Biochemist: The target is a DUF6980 domain-containing protein: MNKHCCRDMEDAITLDCDQHIDVLECPDVLVSYIPKFDEYGLIIHDGGSSSLEIRFCPWCGSKLPESKREAWFGRLEELGFDDPSEQNIPEEFESDAWYRNT

The starting antibody Fv, numbered sequentially along each chain, is: VH: EVQLVESGGGLVQPGGSLRLSCAASGFIFIRSAMNWVRQAPGKGLEWVGQIEQYLLEGTTHYAESVKGRFTISRDDSKNSLYLQMNSLKTEDTAVYYCARFRRDPSYGIDYWGQGTTVTVSS VL: DIVMTQTPLSLSVTPGQPASISCKSSQSVVSYSGRIYLNWVLQKPGQSPQRLIYEASNRDSGVPDRFSGSGSGTDFTLKISRVEAEDVGVYYCMQDYDPPTFGQGTKLEIK

Co-folded model of the target and the binder:
């Protein structure tokens, strides 16, 4: 059973790398999925963590979910977390748990 | 050098349980999906199940013949794959292979262990 | 599940002669990008399985060039241009477009 829209997407996100655990460091990995934001992106391999959000699968053409990045920051601010990178945020916000089943 | 070493096989009675292990080395285990494949005496290969890598959250998939009785797990810190077999039947008698799945540079199951033998009989 | 059907189930071949094995899948094993999720596996007597061909036509490392694979969609073929004694064993096609499934196997013997 595929978690993503098609096998090509699943394969692209999980492309093997013999040298790195972190997919951002693997030059052949071109597509990222960030579960906490439900966000798909094209990785910019410039030494940073930059990516370009995509709204459609480049293989099957399915519409992808809109990133929850803004909602994630907004929900944490409502809970009193205005600088999540420097604060101990609730564990559910480090995965898809904060929006799963909503 | 890639190595996959299965262990834990043996003789068990119908209805019993057995836990197989597979020790992996020579590759980045956490980035690979892993499979169990079995072969009954004198028969062909039968896929048993798969556990995905951490980017797919370790999702498991099972052949219909073993669903609800077998559980695949992995311990990425120990480079180990496990198969918990419960409610064993005589038709589960087989050599069980641990097998690595890769998506790049070649797609599919690319390395197989030596296998461990499970015999289910009274 | 995707059913893989091999023909023939048994082959007896004189050394130096060609051999051909057919594999048919119950549905396409090709993705939108064109990747072919079809492998050929050999199990020699008393040994563990080993992959020969991946993505229908690519030889794995160390596999002699007398082995070739072809096909797309649902119809696939493995050919051995000149069978040698070391080629004895059981050949399986398998797909992993969906959860993996194997063909029944084709036993290759030397006569």
């Amino acid at each position: 059973m595929n978690k993503h829209c098609c096998r090509d997407m699943e394969d692209a996100i999980t492309l093997d790398c013999d040298q790195h655990i972190d997919v951002l460091e693997c030059p052949d990995v071109l597509v990222s999925y960030i579960p906490k934001f439900d966000e798909y992106g094209l990785i910019i391999h410039d030494g940073g963590s930059s990516s370009l959000e995509i709204r459609f699968c480049p293989w099957c053409g399915s519409k992808l979910p809109e990133s929850k990045r803004e909602a994630w920051f907004g929900r944490l601010e409502e809970l009193g977390f205005d600088d999540p990178s420097e604060q101990n945020i609730p564990e559910e916000f480090e995965s898809d748990a904060w929006y799963r089943n909503t | 050098e890639v190595q996959l070493v299965e262990s834990g096989g043996g003789l068990v009675q119908p209805g019993g349980s057995l836990r197989l292990s597979c020790a992996a080395s020579g590759f980045i285990f956490i980035r690979s999906a892993m499979n169990w494949v079995r072969q009954a005496p004198g028969k062909g290969l039968e896929w048993v199940g798969q556990i995905e890598q951490y980017l797919l959250e370790g999702t498991t998939h099972y052949a219909e013949s073993v669903k609800g009785r077998f559980t695949i797990s992995r311990d990425d810190s120990k480079n180990s794959l496990y198969l918990q077999m419960n409610s064993l039947k005589t038709e589960d008698t087989a050599v069980y292979y641990c097998a690595r799945f890769r998506r790049d540079p070649s797609y599919g199951i690319d390395y197989w262990g030596q296998g461990t033998t499970v015999t289910v009989s009274s | 599940d995707i059913v893989m059907t091999q023909t023939p189930l048994s082959l007896s071949v004189t050394p130096g002669q060609p051999a051909s094995i057919s594999c048919k899948s119950s549905q396409s094993v090709v993705s939108y990008s064109g990747r072919i999720y079809l492998n050929w596996v050999l199990q020699k007597p008393g040994q563990s399985p080993q992959r020969l061909i991946y993505e229908a036509s690519n030889r794995d490392s160390g596999v002699p060039d007398r082995f070739s694979g072809s096909g797309s969609g649902t119809d696939f073929t493995l050919k051995i241009s000149r069978v040698e004694a070391e080629d004895v064993g059981v050949y399986y096609c398998m797909q992993d477009y969906d959860p993996p499934t194997f063909g029944q196997g084709t036993k290759l013997e030397i006569k």

Structural biologist: All the structures and binding effects here are computed, and would need experiments to confirm them.

Biochemist: The first trial makes heavy Y54F, heavy R102T and light S31Y. What do the original residues touch, and what happens?

Structural biologist: Heavy Y54 hydrogen-bonds to the backbone of target I21, heavy R102 forms salt bridges with target D16 and D18, and light S31 hydrogen-bonds to target D8. The variant ranks far worse than the start, which remains our template, the best design so far. No reliable pose emerges, so lost polar contacts are only a possible cause.

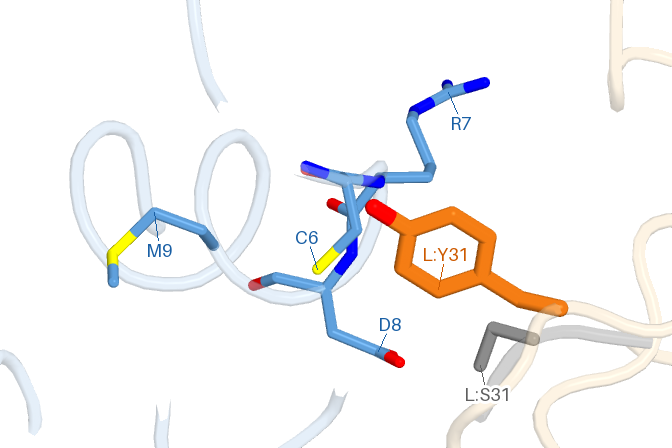
Light S31Y is overlaid on the earlier pose near target R7 and D8, with the old side chain gray, the new one orange and target residues blue. These views use one predicted model apiece and draw its polar contacts as dashes; the discussion ignores those that don't recur across predictions.

Biochemist: What about heavy I28L, R102L and R103H with light Y97D?

Structural biologist: Heavy I28 lies against target D18, Q19 and H20. Heavy R102 pairs with target D16 and D18, heavy R103 with target D11, and light Y97's backbone bonds to target R7. This set ranks worse. The histidine hydrogen-bonds to target D11 and T14, but both arginines' salt bridges disappear, probably a poor trade on this acidic surface.

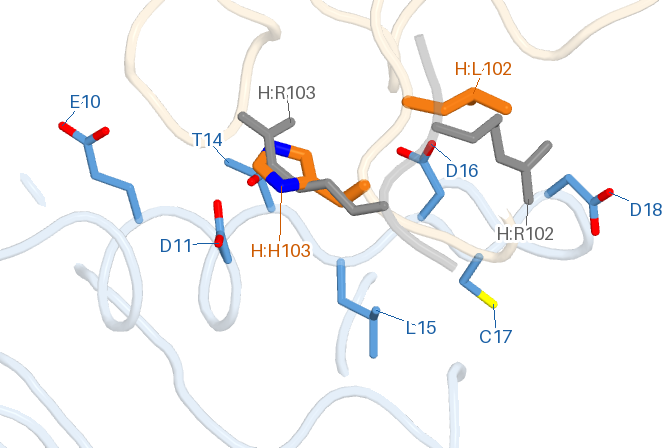
Heavy R103H and R102L are shown with target D11, T14, D16 and D18.

Biochemist: And light Y32F, S33R and D96E?

Structural biologist: Light Y32 rests on target C6, W59 and C60, light S33 hydrogen-bonds to target D8, and light D96's backbone bonds to target R7. The mutations are predicted to impair binding. The modelled complex is too uncertain to say why.

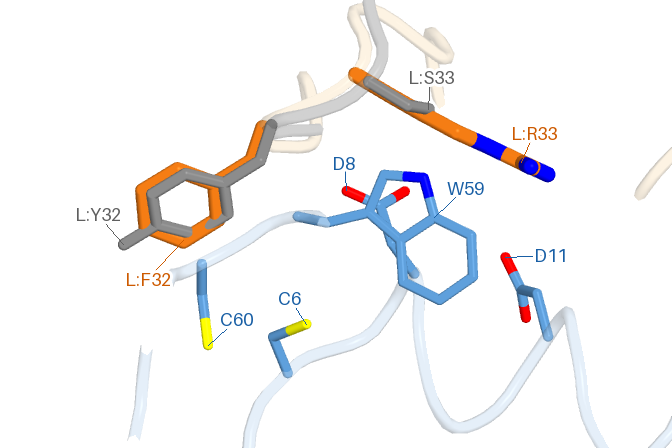
Light Y32F and S33R appear beside target C6, D8, W59 and C60.

Biochemist: How do heavy R31H and D104Y fare?

Structural biologist: Heavy R31 bonds to the backbone of target L15 and H20, while heavy D104 touches target L15 near the like-charged target D28. The pair ranks better and becomes the template. The histidine bonds to the backbone of target C17 and I21, and the tyrosine keeps the L15 contact while hydrogen-bonding to target D28. Relieving repulsion plausibly helps, though either mutation could be responsible.

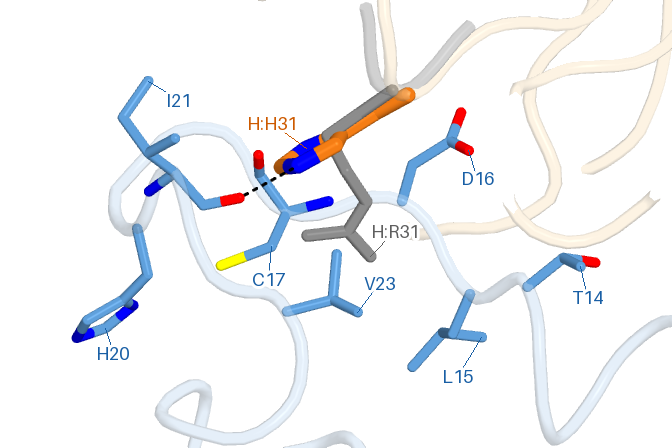
Heavy R31H is shown among target L15, C17, H20 and I21.

Biochemist: Next come heavy Q50I, E52K and L55Y with light Y97Q.

Structural biologist: Heavy Q50 and E52 have no lasting contacts, heavy L55 touches target T14 and V23, and light Y97 meets target R7. The ranking is about the same, so the template stays. The lysine pairs with target E10 and the tyrosine bonds to target I21's backbone, but the glutamine only grazes target R7. Gains and losses may cancel.

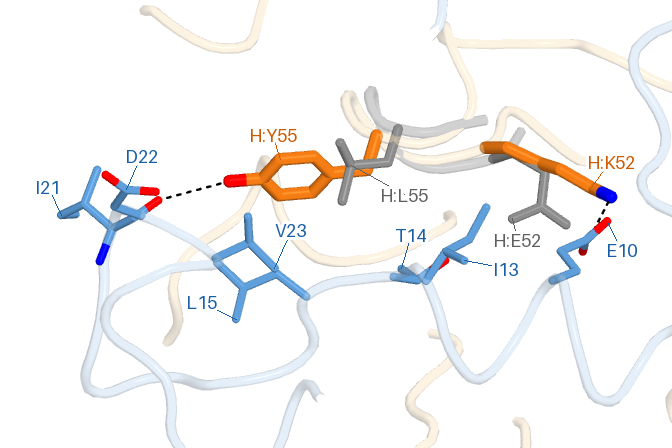
Heavy L55Y and E52K appear with target E10, T14, I21 and V23.

Biochemist: What of heavy H31M, E57Y and R103K with light D98A?

Structural biologist: Heavy H31 holds the target backbone, heavy E57 pairs with target K3, heavy R103 covers target D11, T14 and L15, and light D98 brushes target R7. The combination is predicted to be harmful. Lysine preserves the salt bridge to target D11, but methionine loses histidine's hydrogen bonds and the K3 pairing goes, which may explain the decline.

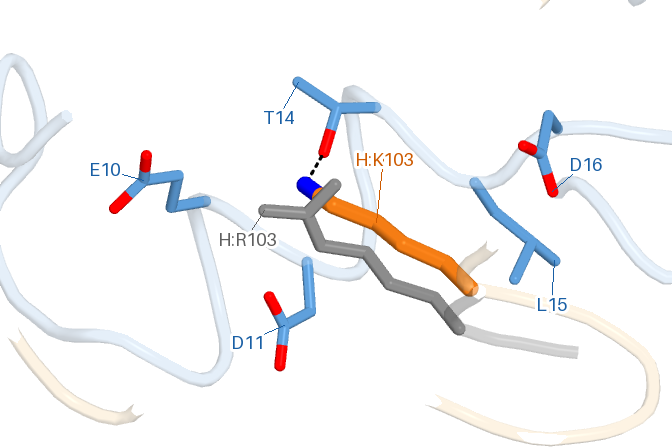
Heavy R103K is drawn beside target D11, T14 and D16.

Biochemist: And heavy I30V and R103Y with light D98P?

Structural biologist: Heavy I30 and light D98 only skim target I21 and R7, respectively, whereas heavy R103 has its salt bridge to target D11. This trial ranks far worse. The tyrosine lies on target T14 and D16 without replacing that charge pair, a likely cost, and light Y97 loses its bond to target R7.

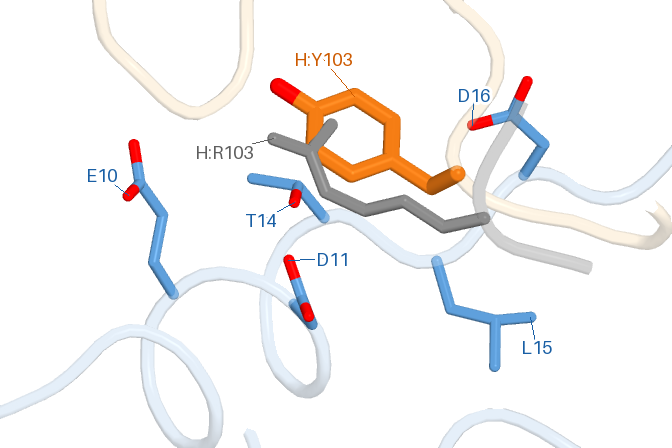
Heavy R103Y is shown with target D11, T14 and D16.

Biochemist: Suppose we take heavy I28F and R103L with light S33R.

Structural biologist: Heavy I28 touches target D18 and I21, while heavy R103 and light S33 engage target D11 and D8, respectively. The set is predicted to impair binding severely. There is no dependable pose to interpret, although leucine cannot form a salt bridge.

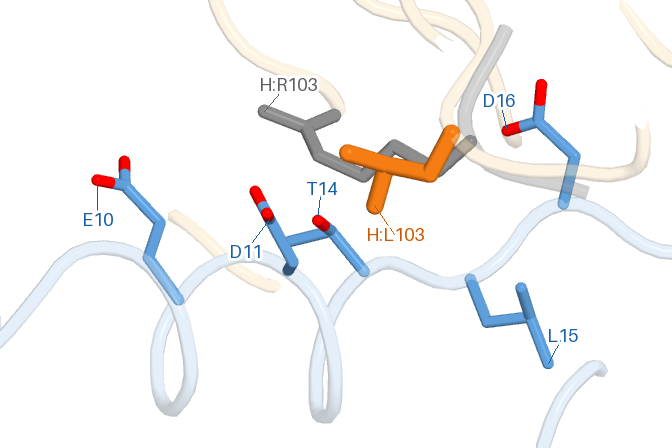
Heavy R103L appears near target D11, T14 and L15.

Biochemist: What happens with heavy E52Y, L55I, L56Y and Y107P?

Structural biologist: Heavy E52 has no steady partner, heavy L55 and L56 touch target T14, and heavy Y107 hydrogen-bonds to target R7 and D11. These are predicted to improve binding, and all four enter the template. Heavy Y52 bonds to target E10 and heavy Y56 to the backbone of target I13 and L15, while the isoleucine and proline make only glancing contact. The new bonds might help, or proline might stiffen its loop.

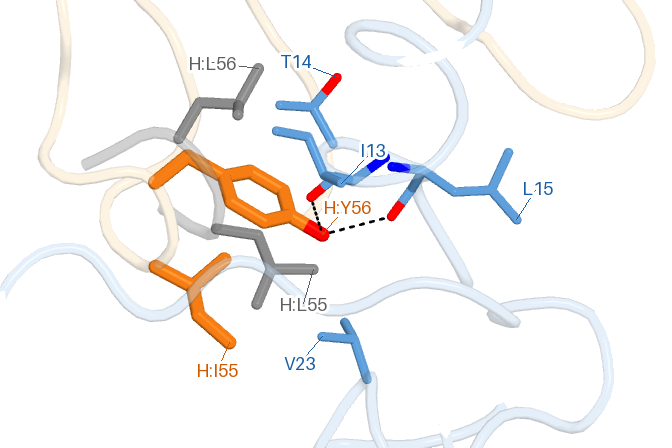
Heavy L56Y and L55I are shown near target I13, T14, L15 and V23, with the old binder overlaid on the new pose.

Biochemist: Then heavy Y104H with light Y97D?

Structural biologist: Heavy Y104 contacts target L15 and D28, and light Y97 lies against target R7. The pair ranks worse. Aspartate gains a salt bridge to target R7, but apparently that cannot offset losing the earlier packing and backbone bond there, along with the contacts to target D28.

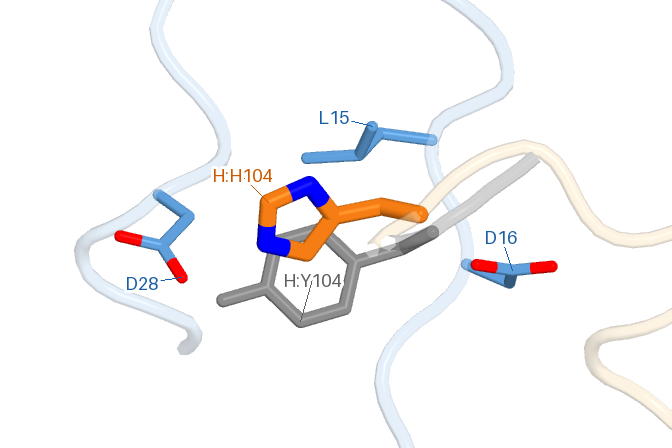
Heavy Y104H is drawn with target L15, D16 and D28.

Biochemist: How about reverting with heavy Y52E and Y56L, plus light S33G?

Structural biologist: The tyrosines bond to target E10, I13 and L15, and light S33 holds target D8 through both backbone and side chain. The variant ranks better and becomes the template. Glycine keeps the backbone bond, leucine touches target T14, and heavy I55 gains contact with target I13. With hydrogen bonds lost and heavy E52 near the like-charged target E10, the contacts don't readily explain the gain.

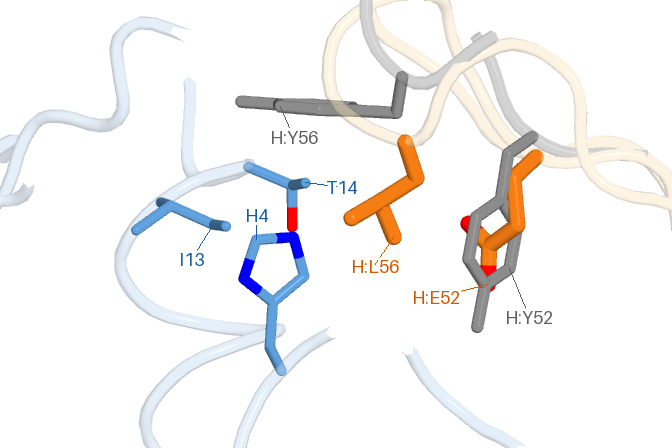
Heavy Y56L and Y52E appear near target H4, I13 and T14, with the old binder overlaid on the new pose.

Biochemist: Next are heavy H31R and I55L with light S31R and Y32G.

Structural biologist: Heavy H31 touches target D16, I21 and V23, and heavy I55 touches target I13 and T14. Light S31 bonds to target D8, and light Y32 covers target C6, W59 and C60. The mutations are predicted to be very harmful. Heavy R31 regains its original backbone bonds, but light R31 finds no stable partner and glycine leaves the hydrophobic patch bare, probably loosening that loop's hold.

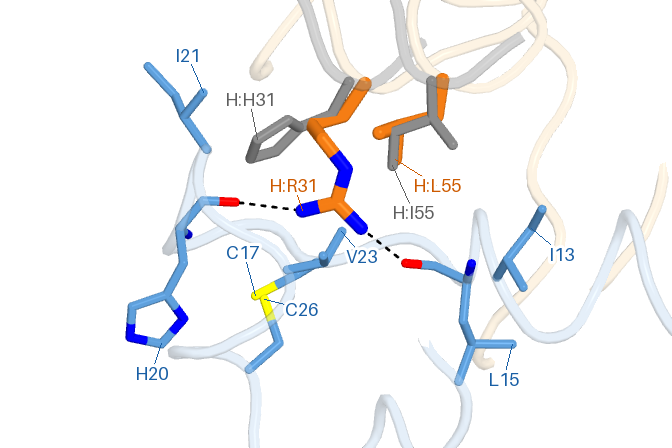
Heavy H31R and I55L are shown with target I13, L15, H20 and I21.

Biochemist: And heavy I55Y and E57R with light S31N and Y32I?

Structural biologist: Heavy I55 meets target I13 and T14, heavy E57 pairs with target K3, and the light residues hold target D8 and the W59 patch. This ranks far worse. Disturbing the same light loop may matter, but the antibody cannot be placed with confidence.

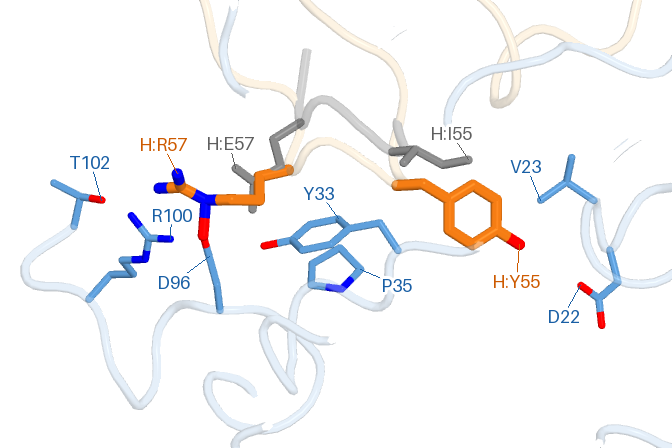
Heavy E57R and I55Y are drawn near target V23, Y33, P35 and D96.

Biochemist: What follows from heavy H31R, S32A and R102Y with light S31Q?

Structural biologist: Heavy H31 bonds to target I21's backbone, heavy S32 has no steady contact, heavy R102 pairs with target D16, and light S31 bonds to target D8. They are predicted to impair binding greatly. The new arginine and tyrosine both engage target D16, but glutamine drops the D8 hydrogen bond and heavy I28 leaves target D18 and I21. Those losses may contribute, without clearly explaining so large a fall.

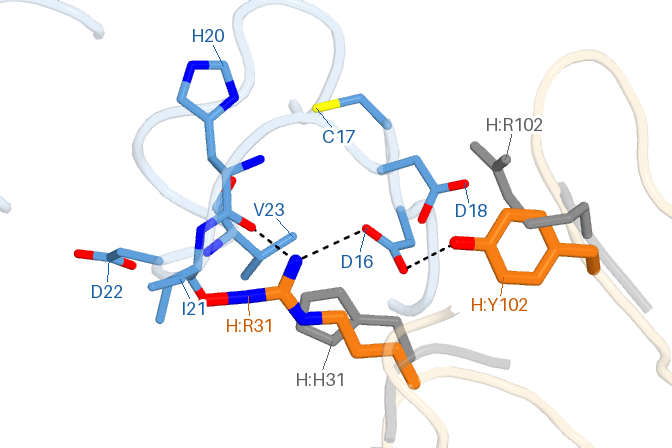
Heavy H31R and R102Y appear with target D16, D18, H20 and I21.

Biochemist: What about heavy I55F with light Y97R?

Structural biologist: Heavy I55 sits on target I13 and T14, and light Y97 on target R7. The pair ranks far worse. Phenylalanine retains only the I13 contact, and arginine only the backbone bond to target R7. Poorer packing and neighbouring positive charges are plausible causes.

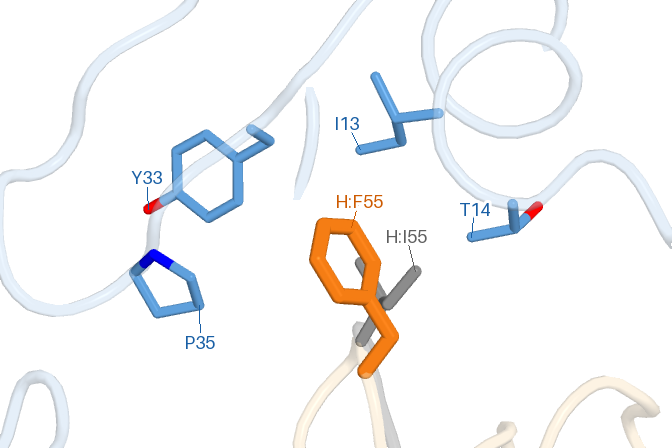
Heavy I55F is shown beside target I13, T14, Y33 and P35.

Biochemist: Now take heavy I28H and P107V with light Y37T and Y97L.

Structural biologist: Heavy I28 touches target D18, H20 and I21. Heavy P107 and light Y37 meet target D11, and both light tyrosines lie against target R7. This variant ranks worse. Valine and leucine preserve packing, but histidine keeps only target I21, and threonine seems too short to reach the target. Heavy R102 also loses its salt bridge, so the cost may be shared.

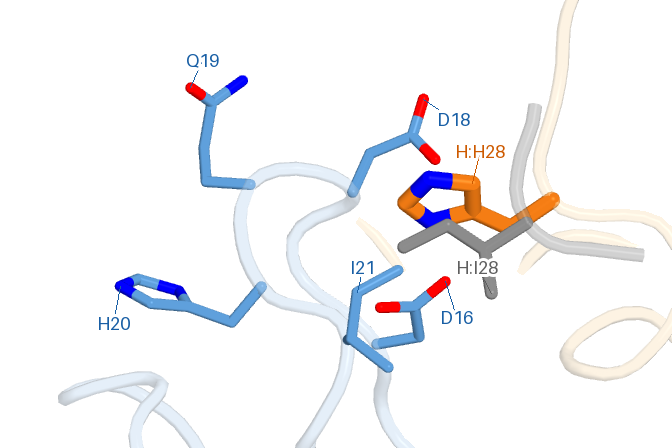
Heavy I28H is drawn with target D18, H20 and I21.

Biochemist: And heavy I55F, L56N and R103N with light Y37Q?

Structural biologist: All three heavy residues touch target T14, and heavy R103 and light Y37 both bond to target D11. The set is predicted to be strongly harmful. The asparagines make several hydrogen bonds, including to target E10 and T14, yet neither they nor the glutamine engage target D11, which likely matters more.

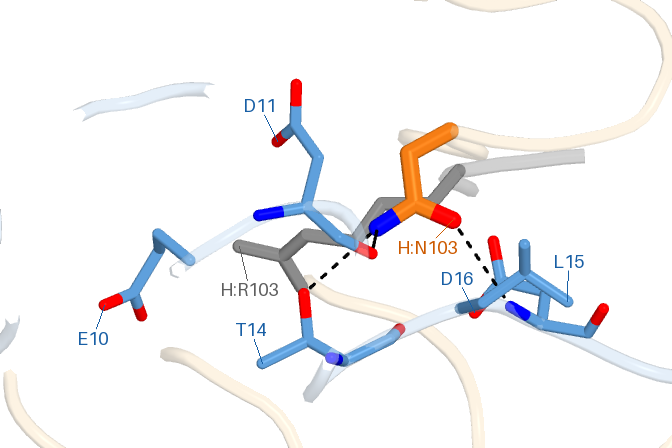
Heavy R103N appears among target D11, T14, L15 and D16.

Biochemist: How do heavy H31W and L56Y with light S31R and Y32L compare?

Structural biologist: Heavy H31 contacts target D16, I21 and V23, heavy L56 touches target T14, and the light pair holds target D8 and the W59 patch. They rank far worse, leaving the template unchanged. Without a trustworthy pose, crowding by the larger side chains is only a guess.

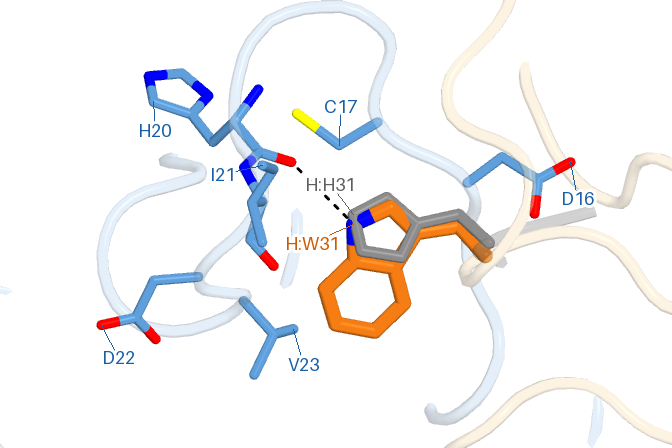
Heavy H31W is shown near target D16, I21 and V23.

Biochemist: Which design ranks highest overall?

Structural biologist: The template from the eleventh trial, carrying heavy R31H, L55I, D104Y and Y107P with light S33G. It ranks far better than the start, with moderate confidence in its predicted interface. Its sequence is: VH: EVQLVESGGGLVQPGGSLRLSCAASGFIFIHSAMNWVRQAPGKGLEWVGQIEQYILEGTTHYAESVKGRFTISRDDSKNSLYLQMNSLKTEDTAVYYCARFRRYPSPGIDYWGQGTTVTVSS VL: DIVMTQTPLSLSVTPGQPASISCKSSQSVVSYGGRIYLNWVLQKPGQSPQRLIYEASNRDSGVPDRFSGSGSGTDFTLKISRVEAEDVGVYYCMQDYDPPTFGQGTKLEIK

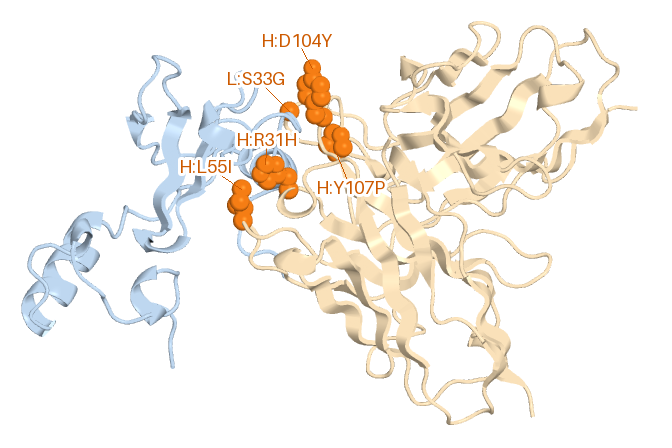
The whole final complex shows the target in pale blue and the binder in pale orange, with side chains that differ from the start as orange spheres.

Biochemist: So what does this target want from a binder?

Structural biologist: The predictions favor partners for its aspartates: arginines at heavy 102 and 103 for target D16 and D11, tyrosines at light 37 and heavy 104 for target D11 and D28, and small residues around target D8, serine at light 31 and glycine or serine at light 33. For packing, they favor light Y32 on target C6, W59 and C60, light Y97 on target R7, heavy H31 by target I21, and aliphatic side chains at heavy 55 and 56 over target T14.

Because the mutations come in groups, each preference is an inference. Still, the predictions argue against replacing either heavy arginine, enlarging light 31 or 33, removing the tyrosine at light 32 or 37, or facing target D28 with an acid.